# Mutating a nanobody against restriction alleviation protein Lar

The target was the bacterial restriction alleviation protein Lar.

Target sequence: MDITEEIELHDCPICAGAGLIEEEDHGYYVACLDCGSYTGTVGYKDEDGRKQAAERAAMLWNTGKVINSAPGE

Starting nanobody, numbered sequentially along the chain: QVQLQESGGGLVQAGGSLRLSCAASGTTLSDNINGWYRQAPGKEREFVAAISSRGRTKYADSVKGRFTISRDNAKNTVYLQMNSLKPEDTAVYYCAVLEIYHDSGRSERYWGQGTQVTVSS

Predicted starting complex, target first:
Amino acid sequence: MDITEEIELHDCPICAGAGLIEEEDHGYYVACLDCGSYTGTVGYKDEDGRKQAAERAAMLWNTGKVINSAPGE
Amino acid sequence: QVQLQESGGGLVQAGGSLRLSCAASGTTLSDNINGWYRQAPGKEREFVAAISSRGRTKYADSVKGRFTISRDNAKNTVYLQMNSLKPEDTAVYYCAVLEIYHDSGRSERYWGQGTQVTVSS
Repeated sequence: MDITEEIELHDCPICAGAGLIEEEDHGYYVACLDCGSYTGTVGYKDEDGRKQAAERAAMLWNTGKVINSAPGE
Repeated sequence: QVQLQESGGGLVQAGGSLRLSCAASGTTLSDNINGWYRQAPGKEREFVAAISSRGRTKYADSVKGRFTISRDNAKNTVYLQMNSLKPEDTAVYYCAVLEIYHDSGRSERYWGQGTQVTVSS
């Protein structure tokens, strides 16, 4: 079951493109395929913390807390 | 050097189907985010579909239920199955890969050359 299916992502805070939530190495982040902006990774320690980490990554994205080497394109 | 090679485009009648392929070299698709975009003449390039490293997919509203993105990791190839095609799907379709380097705080985007899809009414 993909726990991220119900997590709401706004359009990319930089370019309004599509965001995609990703999991890696016990953490989640959100990235924009259009412009390459991405959030910091929010880690989790076990399955109980997985959904909360994904929700926090989405919150970073939805509030514009992203890294981008080429903003506003 | 990352290279993305699209194929599978062509001319098809409305209601028909096509399957696009994007073979990658110089990057591992399953470690990265892969996507398909399209651009019709006189219009801005638009998002079509994406697949994450873990297999999560996302679609533009205009193609949901008709298009399916998938990946064959052994072949390092991403696909776009396009069903129930409409004339408004006519465009050049581009494969894209996004690599994120978390340790250095940068990302790299790569594009293929595009493959033409033409849907006649």

All structures and outcomes described here were computed, and none was measured.

## Proline in place of Ile33

Proline in place of Ile33, in CDR1, was predicted to be neutral for binding. The isoleucine had rested against the target's Leu20, Glu22 and Leu33, whereas proline reached only Glu22. The binder's Ala50 picked up Leu20, perhaps compensating, and the starting design remained the incumbent.

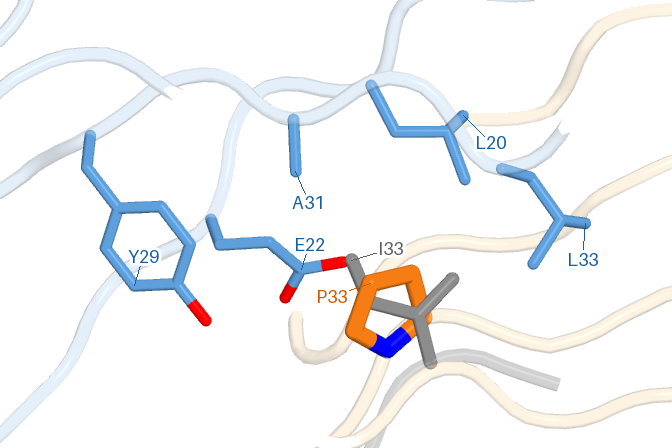
Proline (orange) in place of Ile33 (gray), with target residues in blue, including Leu20, Glu22 and Leu33. The close-ups each come from a single predicted structure, whose polar contacts are dashed; the text goes by what most predictions agree on, which may be fewer bonds.

## Serine in place of Arg56

Serine in place of Arg56, in CDR2, came out equivalent to the incumbent in the model. Arginine had formed a salt bridge with the target's Asp2 and a hydrogen bond with its Thr4, while the short serine only grazed Asp2. Those links apparently contributed little in this setting.

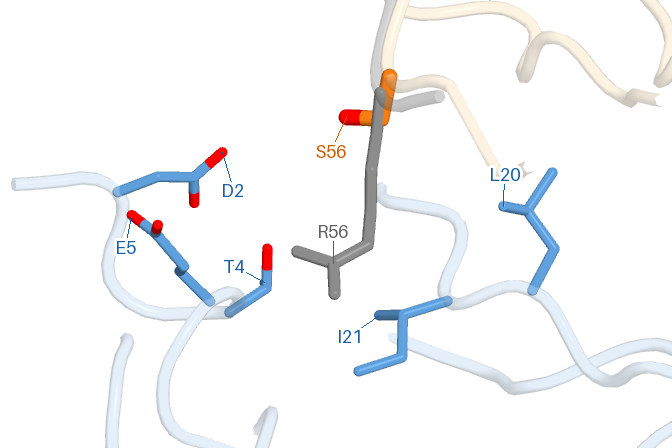
Serine in place of Arg56, near the target's Asp2, Thr4 and Glu5.

## Isoleucine in place of Val97

Predicted binding strength with isoleucine in place of Val97 seemed level with the incumbent's. This CDR3 valine had scarcely reached the target's Leu33, and isoleucine made no lasting contact, so the extra carbon had little to work with.

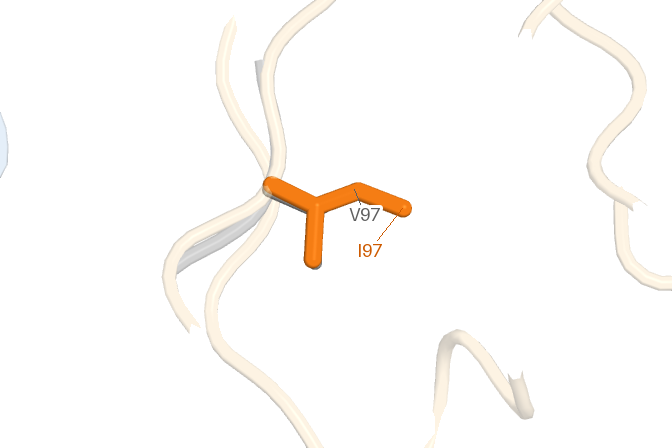
Isoleucine in place of Val97, with no target residue close enough to draw.

## Lysine in place of Arg54

Lysine in place of Arg54, in CDR2, was a probable wash by the calculation. Both side chains lay against the target's Glu23, but only arginine made a salt bridge with it. Keeping the packing and a nearby positive charge may have been enough.

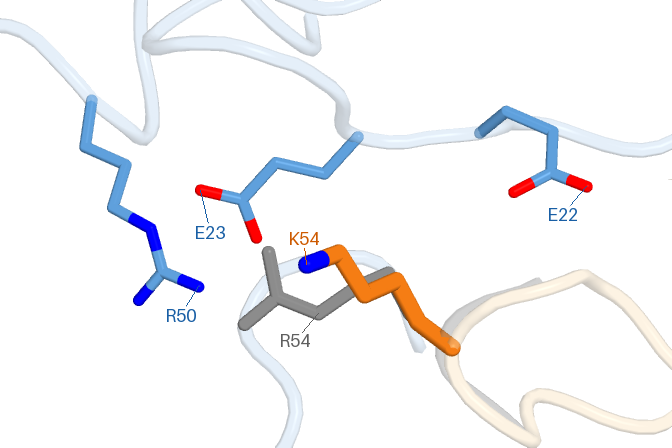
Lysine in place of Arg54, beside the target's Glu22 and Glu23.

## Methionine in place of Gly35

With methionine in place of Gly35, in CDR1, modelled binding held steady. Methionine leaned on the target's Leu33, which glycine had hardly approached. The binder's Phe47 also gained packing on that leucine, but its Ile33 and Tyr37 lost theirs, suggesting a redistribution of hydrophobic contact. None of the mutations so far was carried forward.

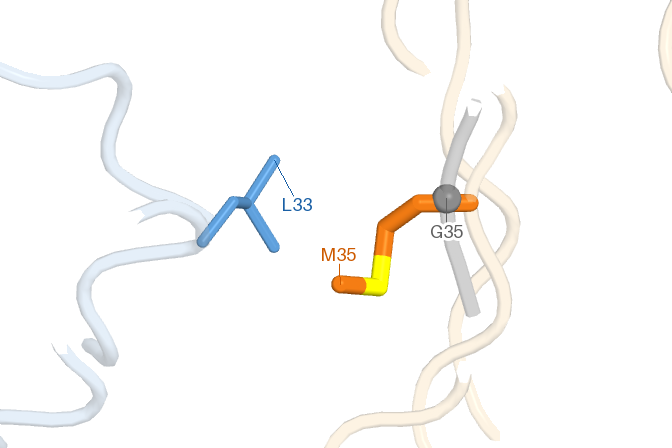
Methionine in place of Gly35, with the target's Leu33.

## Phenylalanine in place of Arg109

Phenylalanine in place of Arg109, in CDR3, was predicted to enhance affinity, and this variant became the incumbent. Arginine had lain across the target's Asp34, Cys35 and Gly36, hydrogen bonding to the Asp34 backbone. Phenylalanine gave up that bond but covered the same loop.

Nearby, the binder's Phe47 and Ala50 settled against the target's Leu33 as its own Ile33 let go, and its Tyr37 switched a hydrogen bond from the backbone of Asp34 to that of Leu33. A flat ring, cheaper to remove from water than a charged group, may have suited this loop and helped seat the leucine.

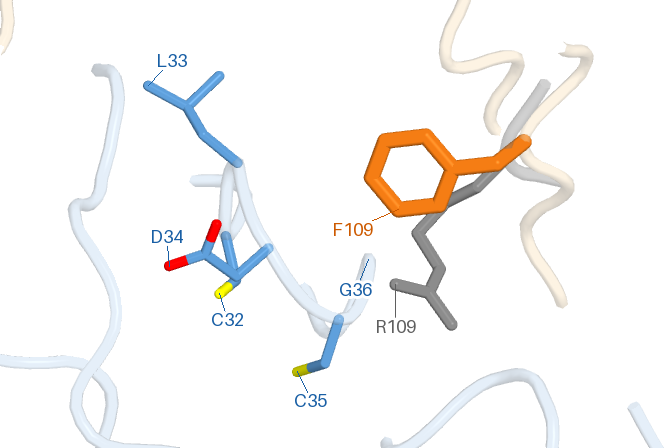
Phenylalanine in place of Arg109, by the target's Leu33, Asp34, Cys35 and Gly36.

## Arginine in place of Ile33

The model rated arginine in place of Ile33 neutral for binding. Isoleucine now touched only the target's Leu20. Arginine kept that contact and added packing and a salt bridge with Glu22, plus a hydrogen bond to Tyr29. The cost of desolvating those groups may have cancelled the benefit. Since proline had also been tolerated, the position seemed permissive, and isoleucine stayed.

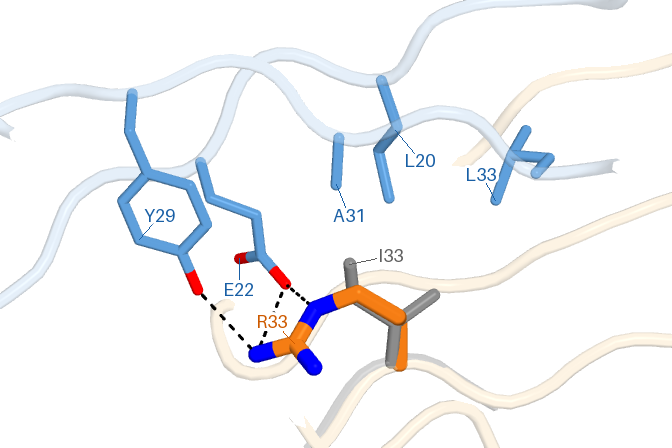
Arginine in place of Ile33, near the target's Leu20, Glu22 and Tyr29.

## Glutamine in place of Ser107

Glutamine in place of Ser107, in CDR3, gave a prediction equivalent to the incumbent's. On the target, serine had hydrogen bonded to the Gly36 backbone and to Ser69 while touching Tyr38. Glutamine packed against Gly36, Tyr38 and Asn68, bonding instead to Asn68 and the Ser69 backbone. This looked like an even exchange of polar partners, and serine was retained.

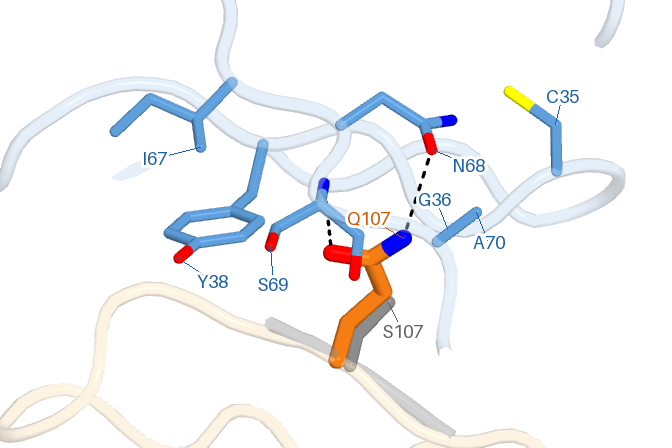
Glutamine in place of Ser107, among the target's Gly36, Tyr38, Asn68 and Ser69.

## Phenylalanine in place of Tyr101

Computed binding with phenylalanine in place of Tyr101 seemed on a par with the incumbent's. Either ring at this CDR3 position only brushed the target's Tyr38, so removing the hydroxyl probably took little from the interface. The mutation was not kept.

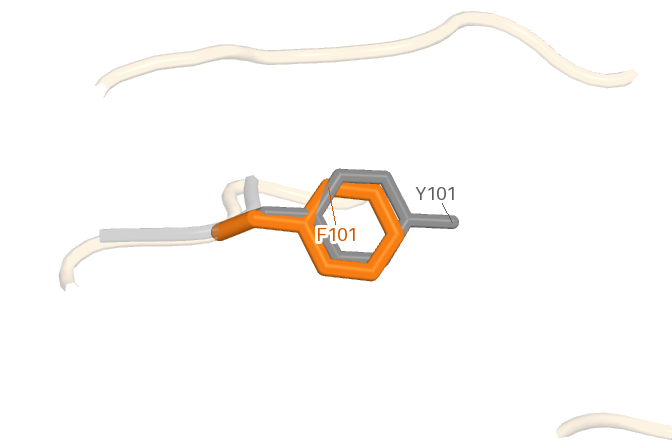
Phenylalanine in place of Tyr101, with no target residue within drawing range.

## Arginine in place of Leu98

Arginine in place of Leu98, in CDR3, was a probable impairment in the model, and was dropped. Leucine had simply packed against the target's Gly36. Arginine did so too, adding hydrogen bonds to the backbone of Cys32, Cys35, Gly36 and Ser37.

However, the binder's Ser107 lost its bond to Gly36, and its Arg54 lost both packing and a salt bridge with the target's Glu23. Burying a charge against this loop may have cost more than the new bonds returned, while disturbing the fit elsewhere.

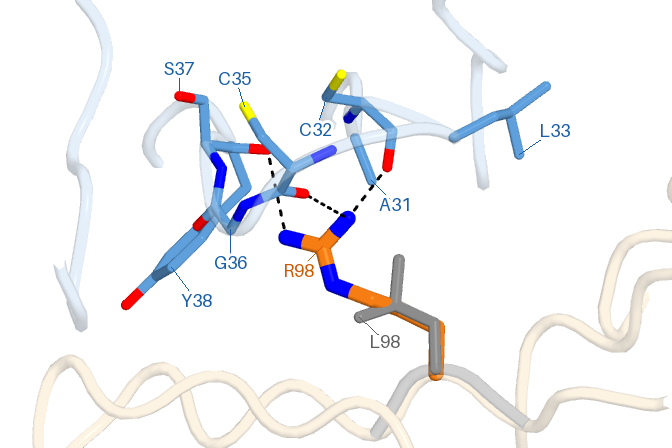
Arginine in place of Leu98, near the target's Cys32, Cys35, Gly36 and Ser37.

## Asparagine in place of Ser52

With asparagine in place of Ser52, in CDR2, predicted binding improved, giving a new incumbent that also carried Phe109. Serine had hydrogen bonded to the target's Glu22. Asparagine packed against Leu20 and Glu22 and bonded to the backbone of Ile21 between them.

The binder's Ser53 gained a bond to the target's Glu23 backbone, while its Arg56 traded a backbone bond with Ile21 for one with Thr4. An amide can both donate and accept hydrogen bonds, and its extra reach probably fitted CDR2 more closely to this strand.

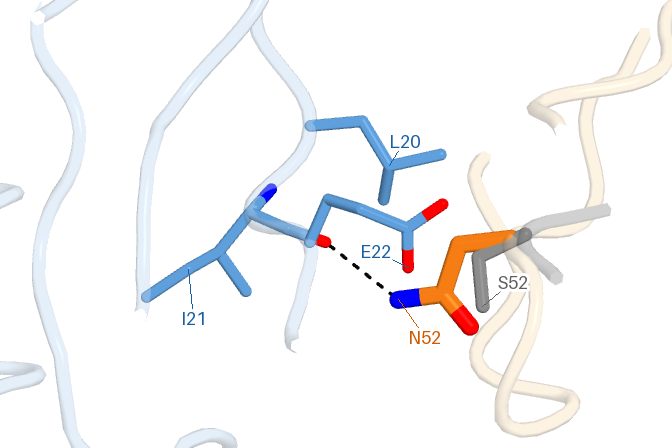
Asparagine in place of Ser52, along the target's Leu20, Ile21 and Glu22.

## Arginine in place of Phe109

Arginine in place of Phe109, a reversion, was predicted to reduce affinity sharply, so phenylalanine stayed. Arginine recovered its hydrogen bond to the target's Asp34 backbone and kept packing on Asp34 and Cys35, but no longer covered Gly36.

The binder's Tyr37 gained contacts with Asp34 and its Ile33 returned to the target's Leu33, while Phe47 and Ala50 came off that leucine. Its Arg54 also lost the salt bridge to the target's Glu23. This partial undoing of the earlier rearrangement supported the idea that the ring helped seat the wider interface.

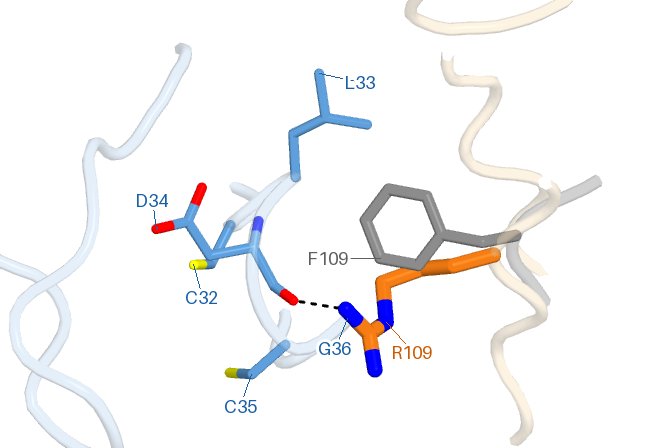
Arginine in place of Phe109, beside the target's Asp34, Cys35 and Gly36.

## Lysine in place of Arg56

Lysine in place of Arg56 was computed to stabilize binding, and it joined Asn52 and Phe109 in the incumbent. On the target, arginine had made a salt bridge with Asp2, hydrogen bonded to Thr4 and packed against Thr4, Glu5 and Leu20. Lysine gave up the hydrogen bonds but bridged to both Asp2 and Glu5, lying against Thr4, Leu20 and Ile21.

Its compact charged tip may have fitted better between the two acids. Since serine had matched arginine in the starting design, the gain probably reflected this particular fit more than positive charge alone.

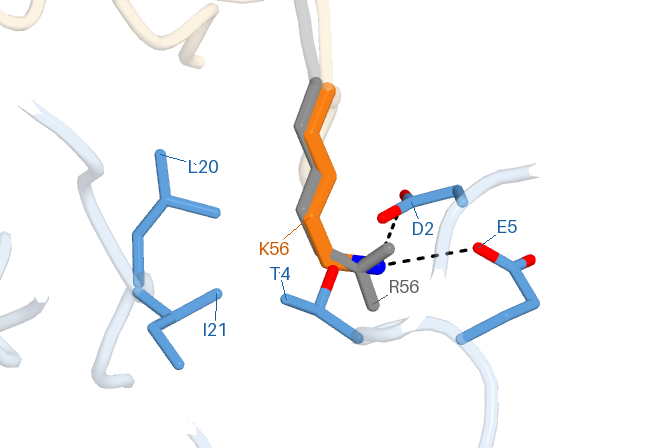
Lysine in place of Arg56, with the target's Asp2, Thr4, Glu5, Leu20 and Ile21.

## Serine in place of Glu108

Serine in place of Glu108, in CDR3, was modelled as equivalent to the incumbent and was not adopted. Neither residue made sustained contact with the target, which probably explains why removing the charge mattered so little.

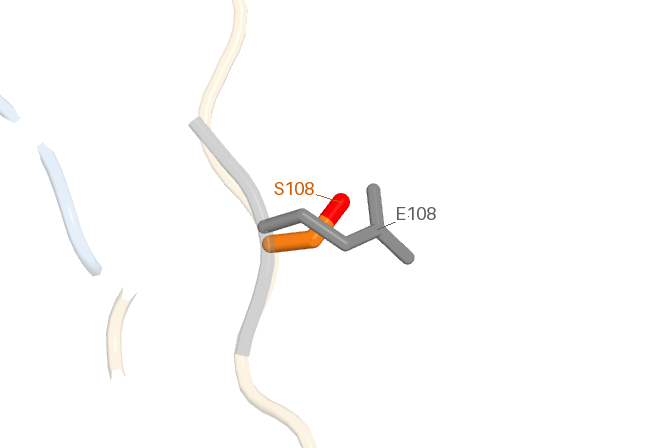
Serine in place of Glu108, with no target residue near enough to show.

## Valine in place of Ile100

Expected binding strength with valine in place of Ile100, in CDR3, seemed level with the incumbent's. Both packed against the target's Tyr29 and Tyr38, so the smaller branched side chain apparently sufficed. The binder's His102 gained a hydrogen bond to the target's Thr41 without shifting the outcome, and isoleucine remained.

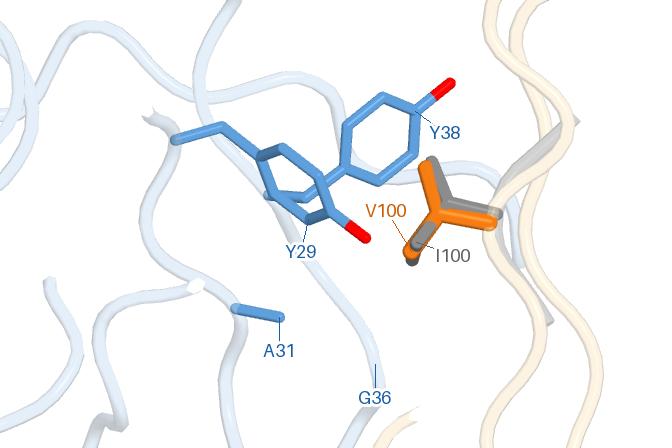
Valine in place of Ile100, near the target's Tyr29 and Tyr38.

## Alanine in place of Gly105

Alanine in place of Gly105, in CDR3, was predicted to be a wash, leaving the incumbent unchanged. Both residues only skimmed the target's Tyr38 and Ile67, and the added methyl found no new partner.

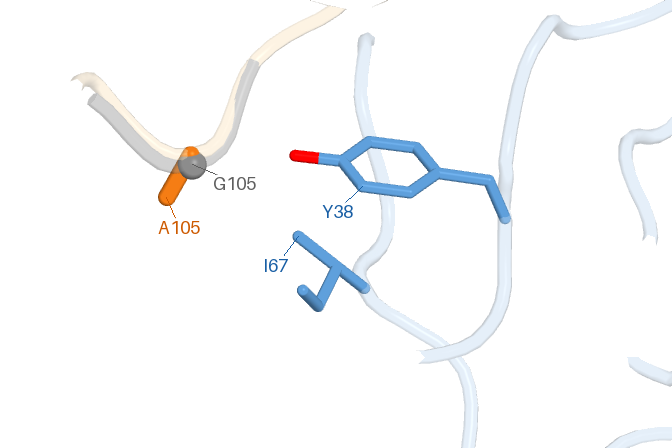
Alanine in place of Gly105, near the target's Tyr38 and Ile67.

## The final design and what Lar wants from a binder

The best design carried Asn52, Lys56 and Phe109. It was predicted to bind far better than the starting nanobody, with an interface modelled at high confidence.

Final sequence: QVQLQESGGGLVQAGGSLRLSCAASGTTLSDNINGWYRQAPGKEREFVAAINSRGKTKYADSVKGRFTISRDNAKNTVYLQMNSLKPEDTAVYYCAVLEIYHDSGRSEFYWGQGTQVTVSS

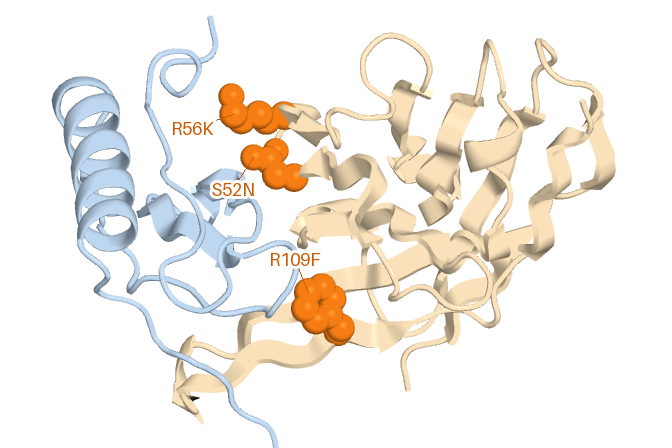
The final complex, with Lar in pale blue, the nanobody in pale orange and the side chains that differ from the start as orange spheres.

The predictions favored largely nonpolar cover over the target's loop from Leu33 to Gly36. The binder supplied it with an aromatic ring at 109 and leucine at 98, while its Tyr37, Phe47 and Ala50 surrounded the target's Leu33. Along the target's strand from Leu20 to Glu23, they favored an amide at binder position 52 that reached the backbone, with Ser53 and Arg54 engaging the glutamates. Lysine at 56 suited the target's Asp2 and Glu5. Against its Tyr29 and Tyr38, either isoleucine or valine served at binder position 100.

The substitutions tried at binder positions 33, 35, 54, 97, 101, 105, 107 and 108 made little predicted difference. What the predictions argued against was arginine at 98 or 109: both made backbone hydrogen bonds to the target's loop, yet both fared worse than a hydrophobic side chain.